Nanobody design against a helix-turn-helix transcriptional regulator

The nanobody (VHH) covers a largely helical surface of a helix-turn-helix transcriptional regulator from Pseudomonadota, where hydrophobic side chains lie among charged ones. The structures and the effects on binding described here are all computational predictions, not experimental measurements.

Target sequence: MKKKSSTLFGRRLREARLRFGIPQDKLGVRIGLDEHTASARISRYETGENEPPFGTAVNLAEVLCLPAAYFYCEDDELAELVLAWPHLSPAVRKKIKALIPTGLVDQ

Starting nanobody: QVQLQESGGGLVQPGGSLRLSCAASGRSISIDVASWFRQAPGKEREFVAVAGGYKGSTFYADSVQGRFTVSRDDAKNTVYLQMNSLKPEDTAVYYCAINELRAGGGFRRYWGQGTQVTVSS

Predicted complex (target, then binder):
Amino acid sequence: MKKKSSTLFGRRLREARLRFGIPQDKLGVRIGLDEHTASARISRYETGENEPPFGTAVNLAEVLCLPAAYFYCEDDELAELVLAWPHLSPAVRKKIKALIPTGLVDQ
Amino acid sequence: QVQLQESGGGLVQPGGSLRLSCAASGRSISIDVASWFRQAPGKEREFVAVAGGYKGSTFYADSVQGRFTVSRDDAKNTVYLQMNSLKPEDTAVYYCAINELRAGGGFRRYWGQGTQVTVSS
């Protein structure tokens, strides 16, 4: 029985890969890993055995069509917003920012 | 609530071409991952192609790589599959799918009703 990833990055990567629908070996080749080790290396990122350097995370994000910040978002609701952000118009982004409290309300 | 409707299927000779369309209604699908699957008689539904919404990355099943091109026009809320150099083994019902964001970091997949493609001499 496979367990959930032990890391946030690994869980986010696995969900993003499954959402996109690309197998581990093909994902690894697309980011420049050797085809004979690509599956194992991606698997170790997904299980949390290894954590990739940031440049590798950016390459993974580009293949999987999402912002790299997604991999590092602990809060699931924020992660959904991160996925949507590139598709929002400047006007919508401005309205969202205007809702953020900036004063002493947070004392 | 998104509804997907495929069109453009039909009968074509080997070596021919078809262009499938998948029109989405109910909401914009620009943030979703859009894909094509197919199911031949007596076989499991299999992946064909995928197009991401952000940065336009695509991926293809090995059996169609170089012959099929997936694309999307988010302004028309439509996904396309250009199928060239068609072979009898491409005969199947072709399904459009989108993978919608959901709370909790997963996704929900929605399917179209399918369009028949038949490649026969």

Numbering is sequential along each chain, with no antibody scheme. At the start, the nanobody's CDR1 meets target R19, F20 and H87. CDR2 runs from target F20, K26 and R30 across to E62–P67 and P86, while CDR3 reaches target L18, R19, E80 and L83. All substitutions are in the nanobody, and each variant is compared with the parent sequence, the best design up to that point.

1. S57D in CDR2 is expected to give a weaker binder. The serine lies against target F20 and V63 and hydrogen-bonds to R30 and the V63 backbone. Aspartate trades all this for a salt bridge with target R30, which apparently cannot make up for the close fit of a small, neutral side chain.

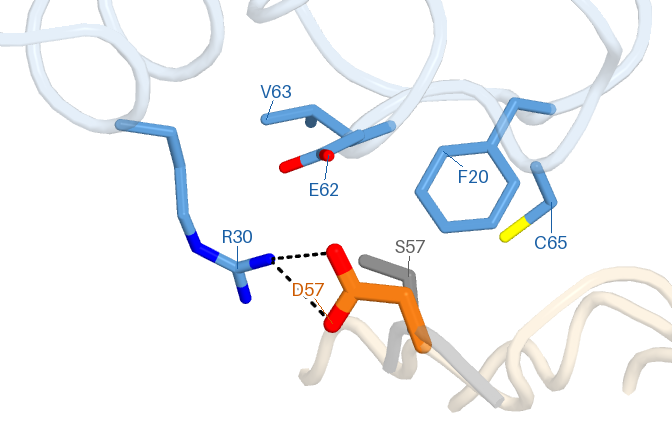
S57D near target F20, R30 and V63, with the old side chain gray, the new one orange and target residues blue. Each close-up shows one of several predicted models, with close polar atoms joined by dashes; only those that persist from model to model count as bonds in the text.

2. With S30N+G53D, the nanobody is expected to be a much weaker binder. In the parent sequence, the backbone of S30 (CDR1) hydrogen-bonds to target H87, and G53 (CDR2) grazes C65 and H87. The variant cannot be placed reliably on the target, so its contacts are unknown and neither substitution can be singled out.

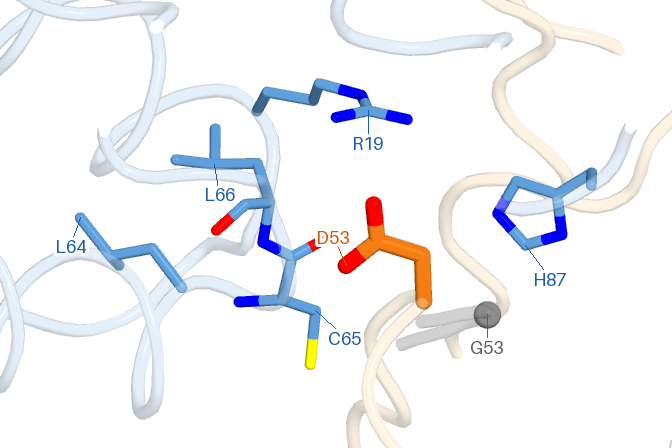
G53D near target C65 and H87, with the variant laid onto the earlier design's pose.

3. Y54R in CDR2 is expected to make a weaker binder. The tyrosine ring rests on target C65, L66, P67 and P86, whereas arginine only hydrogen-bonds to the P86 backbone. Nanobody K55 also loses its salt bridge with target E62. This nonpolar patch probably suits a ring better than a flexible, charged chain.

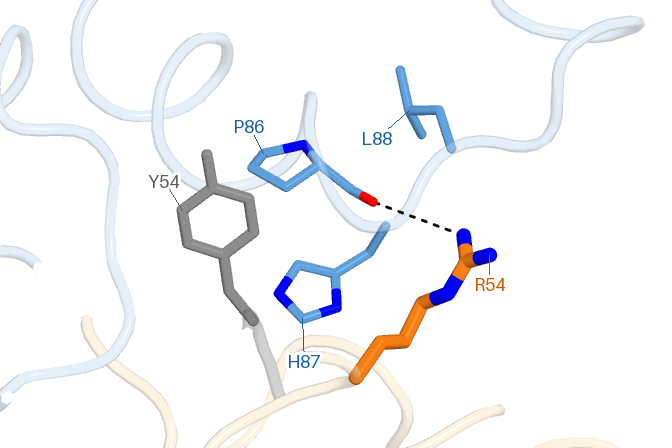
Y54R near target P86 and H87, with the old binder laid onto the new pose.

4. A103H in CDR3 leaves predicted binding about the same. Alanine hydrogen-bonds to target E80 through its backbone, and histidine both bonds to and leans against E80. Gains nearby may be offset in CDR2, where K55 loses its salt bridge and F59 leaves target F20. The parent sequence is kept.

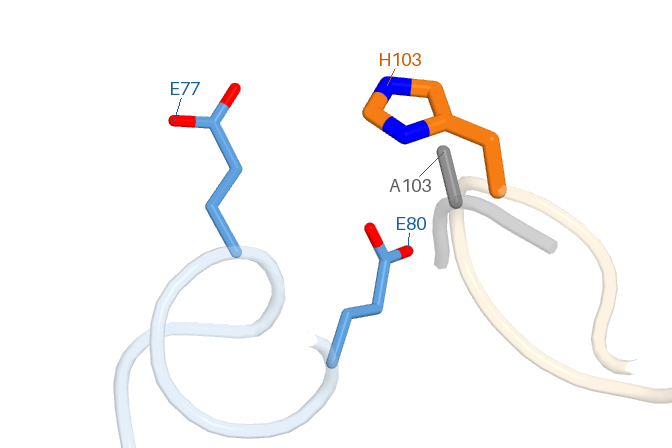
A103H beside target E77 and E80.

5. The CDR2 variant G52P is expected to be a far weaker binder. Glycine only brushes target F20 and C65, yet with proline no dependable pose emerges. The rigid ring may forbid a backbone shape that the loop needs.

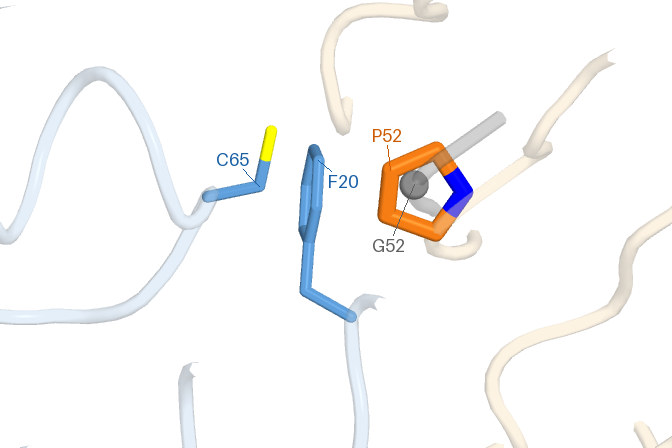
G52P beside target F20 and C65.

6. V50T+Y54F, both in CDR2, is expected to be a stronger binder and becomes the parent sequence. Threonine keeps valine's contact with target F20 and adds a hydrogen bond to its backbone. Phenylalanine covers the same patch as tyrosine. Elsewhere, the nanobody's G106 backbone gains a bond to target E15, while the I31 bond to target R19 and the K55 salt bridge disappear. The threonine hydroxyl is a plausible source of the gain, but this variant cannot separate the substitutions.

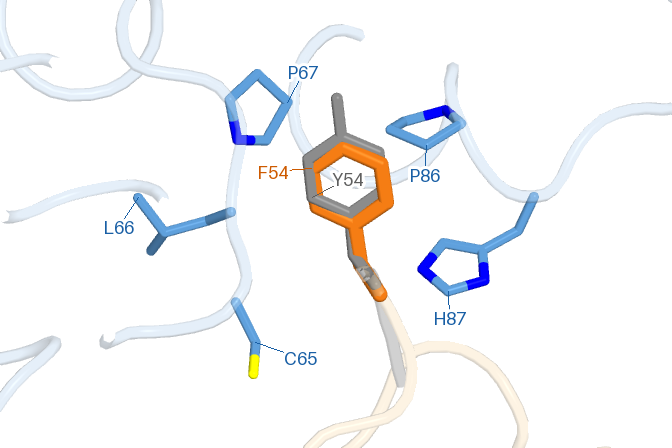
Y54F against target C65, L66, P67 and P86.

7. A weaker binder is expected from N99W in CDR3. Like asparagine, tryptophan touches target R19 and hydrogen-bonds to its backbone. Some contacts form elsewhere, but nanobody L101 leaves target R19, F54 leaves P67 and S57 leaves V63. The bulky ring may be nudging its neighbours out of place.

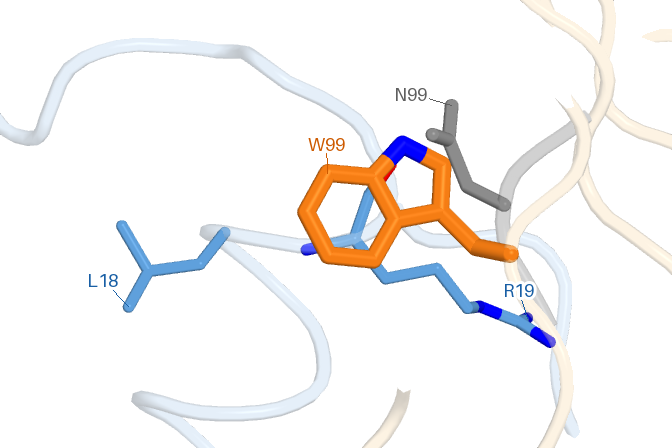
N99W beside target L18 and R19.

8. V33F in CDR1 is also expected to be a weaker binder. Phenylalanine retains valine's contacts with target R19 and F20 and extends to C65. However, nanobody F54 and S57 lose target P67 and V63 respectively, suggesting that the extra volume unseats CDR2.

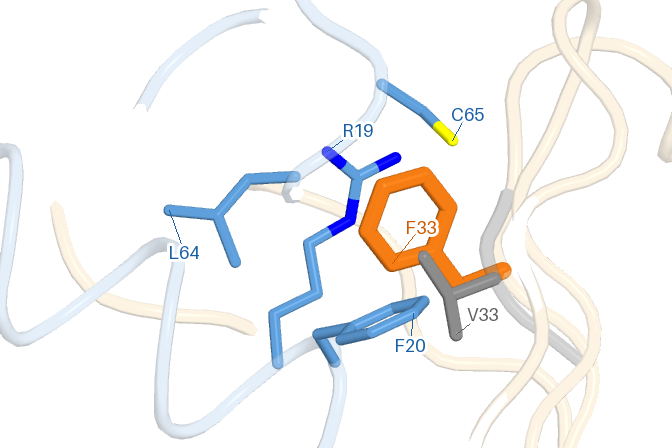
V33F among target R19, F20 and C65.

9. Combining S30R+F107L is expected to yield a much weaker binder. In the parent sequence, S30 (CDR1) skims target H87 and F107 (CDR3) lies against L18 and R19. Neither replacement holds a lasting contact. The pose shifts, parting nanobody I31 from target H87 and F54 from C65 and L66. Losing the aromatic ring may matter, though the arginine could also be responsible.

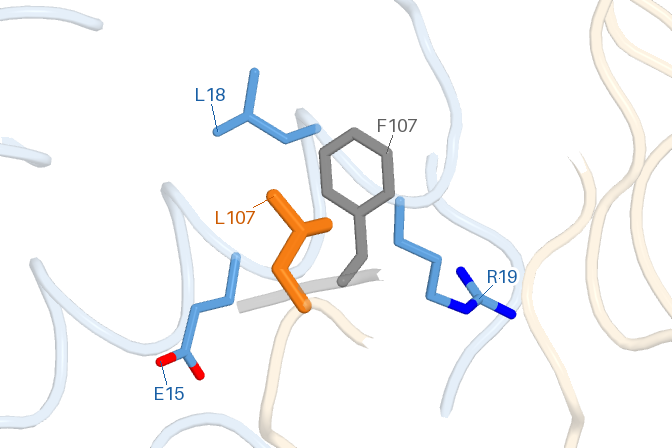
F107L near target E15, L18 and R19.

10. For V33I+T58S, the expectation is a weaker binder. Isoleucine in CDR1 still touches target R19 and F20, and serine in CDR2 keeps the backbone hydrogen bond to target R30. Nanobody I31 regains its bond to R19, while S57 loses target V63. Crowding at position 33 would fit V33F, but the contacts change little and T58S may contribute.

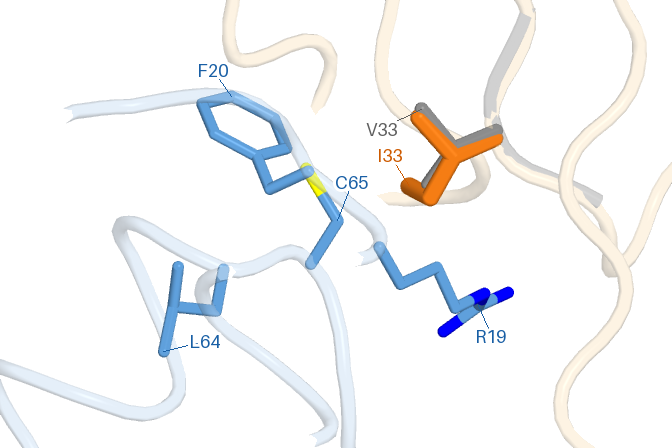
V33I beside target R19 and F20.

11. G105P in CDR3 is expected to produce a weaker binder. Both glycine and proline make only marginal contact with target E15. The loop gains backbone bonds to target E15 and R19, but nanobody N99 no longer lies against R19, and S57 loses target V63 and its bond to the E62 backbone. Proline's stiffness may rearrange the loop at a cost to the wider interface.

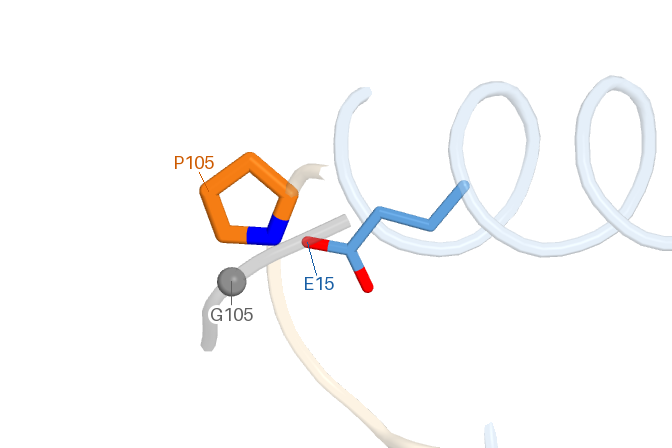
G105P near target E15.

12. S35P, at the end of CDR1, is expected to be a far weaker binder. Serine just reaches target F20, and proline has no consistent target contact. Nanobody F54 slips off target P67, and S57 off E62 and V63. Proline lacks a backbone NH and probably disturbs the strand supporting the binding loops.

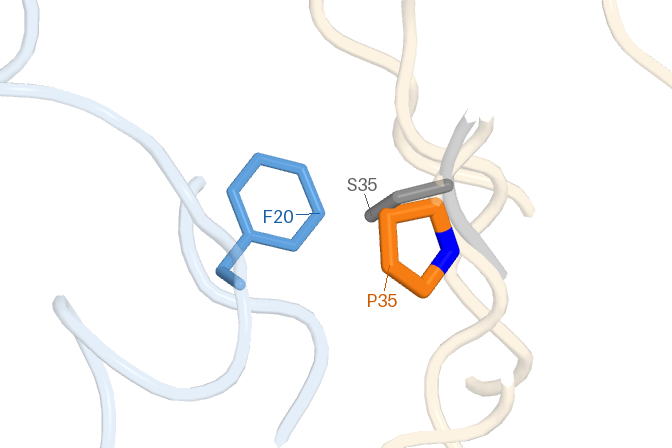
S35P near target F20.

13. With K55R in CDR2, an equally strong binder is expected, more or less, and the parent sequence stays. Lysine hardly meets target E62, while arginine lies along it and forms a salt bridge. Such a pair may gain little because both charges must give up contact with water.

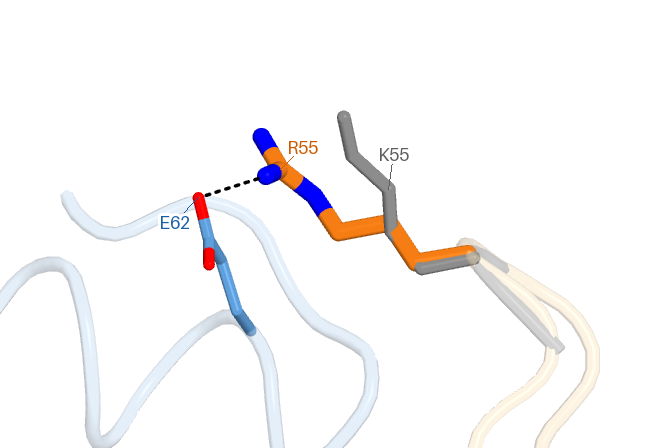
K55R beside target E62.

14. G53A in CDR2 is expected to make a much weaker binder. Alanine, like glycine, only grazes target H87, but nanobody F54 loses target P67 and S57 loses E62 and V63. Such a large cost for a methyl group suggests that the loop needs glycine's backbone freedom or lack of bulk. That would also fit S30N+G53D.

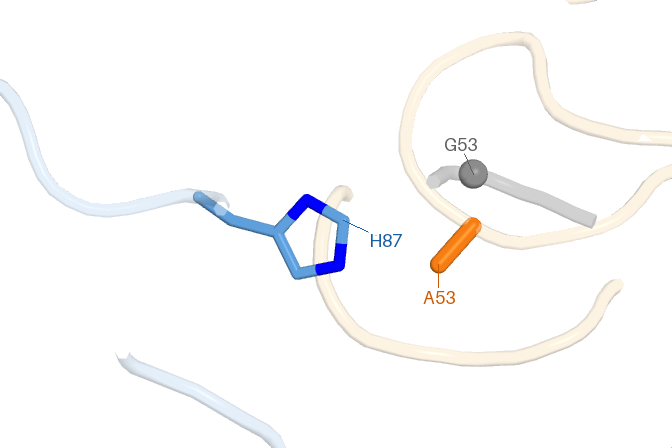
G53A near target H87.

15. A far weaker binder is expected with N99L in CDR3. Leucine still touches target R19, but the hydrogen bond now uses the nanobody's backbone, where asparagine bonded to the target's. Leucine cannot bond through its side chain, although that explains the loss only partly, since tryptophan kept the original bond and also fell short.

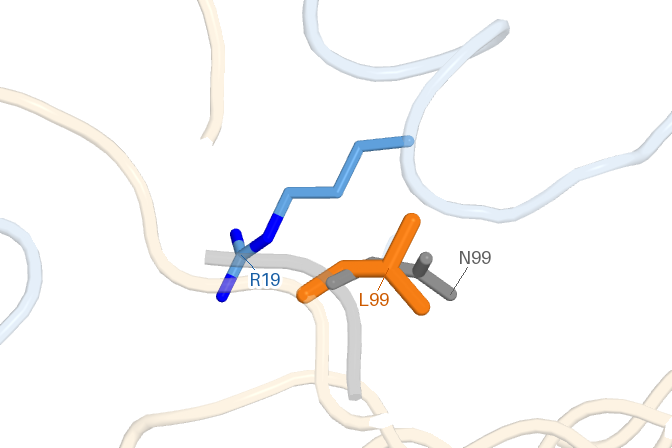
N99L beside target R19.

16. G105H in CDR3 is expected to give a stronger binder and becomes the parent sequence. Glycine scarcely reaches target E15, whereas histidine hydrogen-bonds to it through the backbone, which proline could not do. Nanobody A103 gains contact with target Y70, K55 with E62, and the I31 backbone with R19. The benefit may come from a better-seated loop more than from the histidine ring itself.

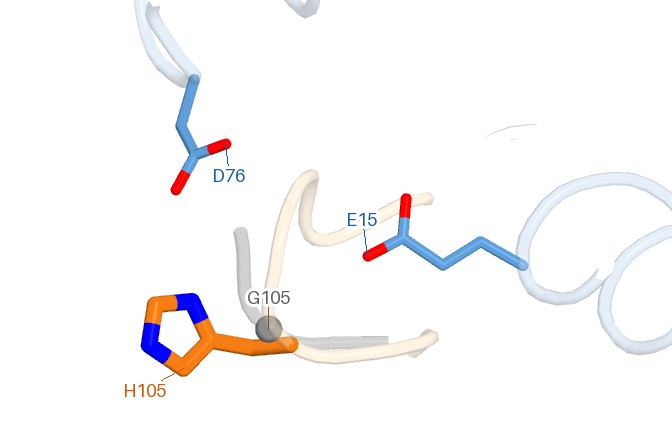
G105H near target E15 and D76.

17. The CDR2 substitution T50F is expected to create a much weaker binder. Phenylalanine touches target F20 and G21 but gives up threonine's hydrogen bond to the F20 backbone. The nanobody's S30 and G106 also lose their bonds to target H87 and E15. Valine lacked the F20 bond too, so the ring's bulk probably adds to the penalty.

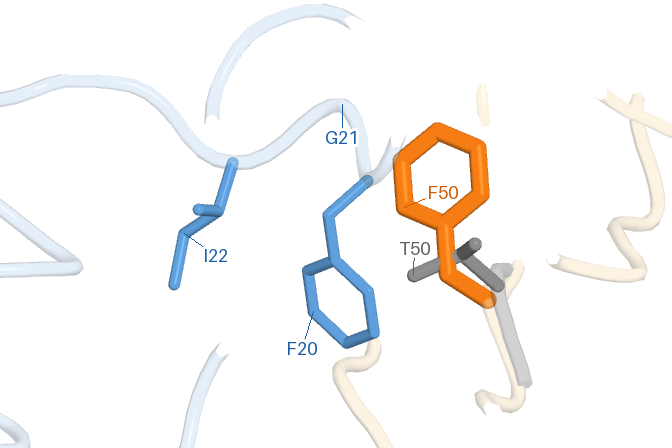
T50F beside target F20, G21 and I22.

18. Reverting with F54Y is expected to give a binder of about the same strength, so phenylalanine stays. Either ring covers target C65, L66, P67 and P86, though nanobody K55 loses contact with E62 in the variant. The hydroxyl seems unimportant, which points to V50T as the likelier source of the gain in variant 6.

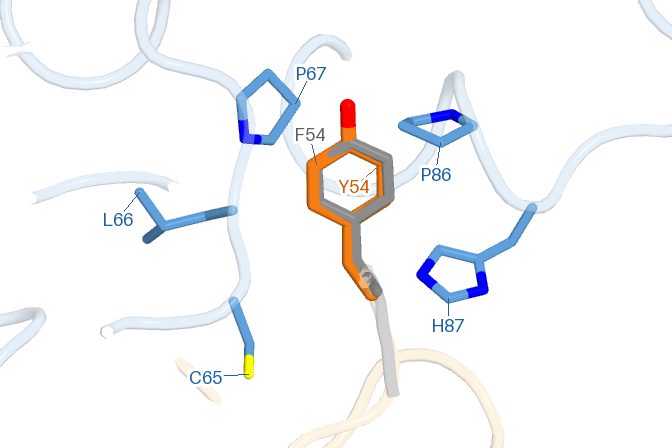
F54Y against target C65, L66, P67 and P86.

The best design is variant 16, carrying V50T+Y54F+G105H. It has a confidently modelled interface and is expected to be a much stronger binder than the starting nanobody.

Final sequence: QVQLQESGGGLVQPGGSLRLSCAASGRSISIDVASWFRQAPGKEREFVATAGGFKGSTFYADSVQGRFTVSRDDAKNTVYLQMNSLKPEDTAVYYCAINELRAGHGFRRYWGQGTQVTVSS

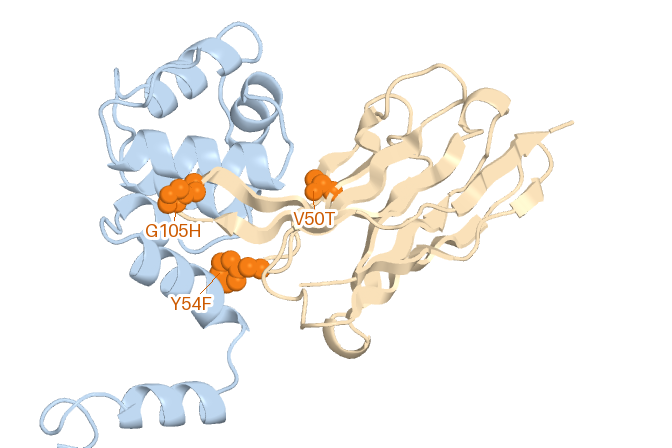
The final complex, with the target pale blue, the nanobody pale orange and the side chains that differ from the start as orange spheres.

Against this target, the predictions favor a close fit around its R19 and F20, using compact nanobody side chains: valine at 33, threonine at 50 and asparagine at 99, the last two bonding to the target's backbone. They favor an aromatic ring at 54 for the target's C65, L66, P67 and P86 patch, and serine at 57 beside its V63. In CDR3, histidine at 105 is preferred, with the backbone of residues 104–106 bonding to target E15. Nanobody I31, F59, L101 and F107 supply further nonpolar contact, and framework D62 pairs with target K26, though none of these was changed alone.

The predictions also favor keeping glycine at nanobody positions 52 and 53, and avoiding proline at 35, 52 and 105, large rings at 33, 50 and 99, and leucine at 99. New salt bridges from 55 or 57 bring no predicted gain, and charge in place of the close-fitting residues at 54 or 57 is expected to weaken binding.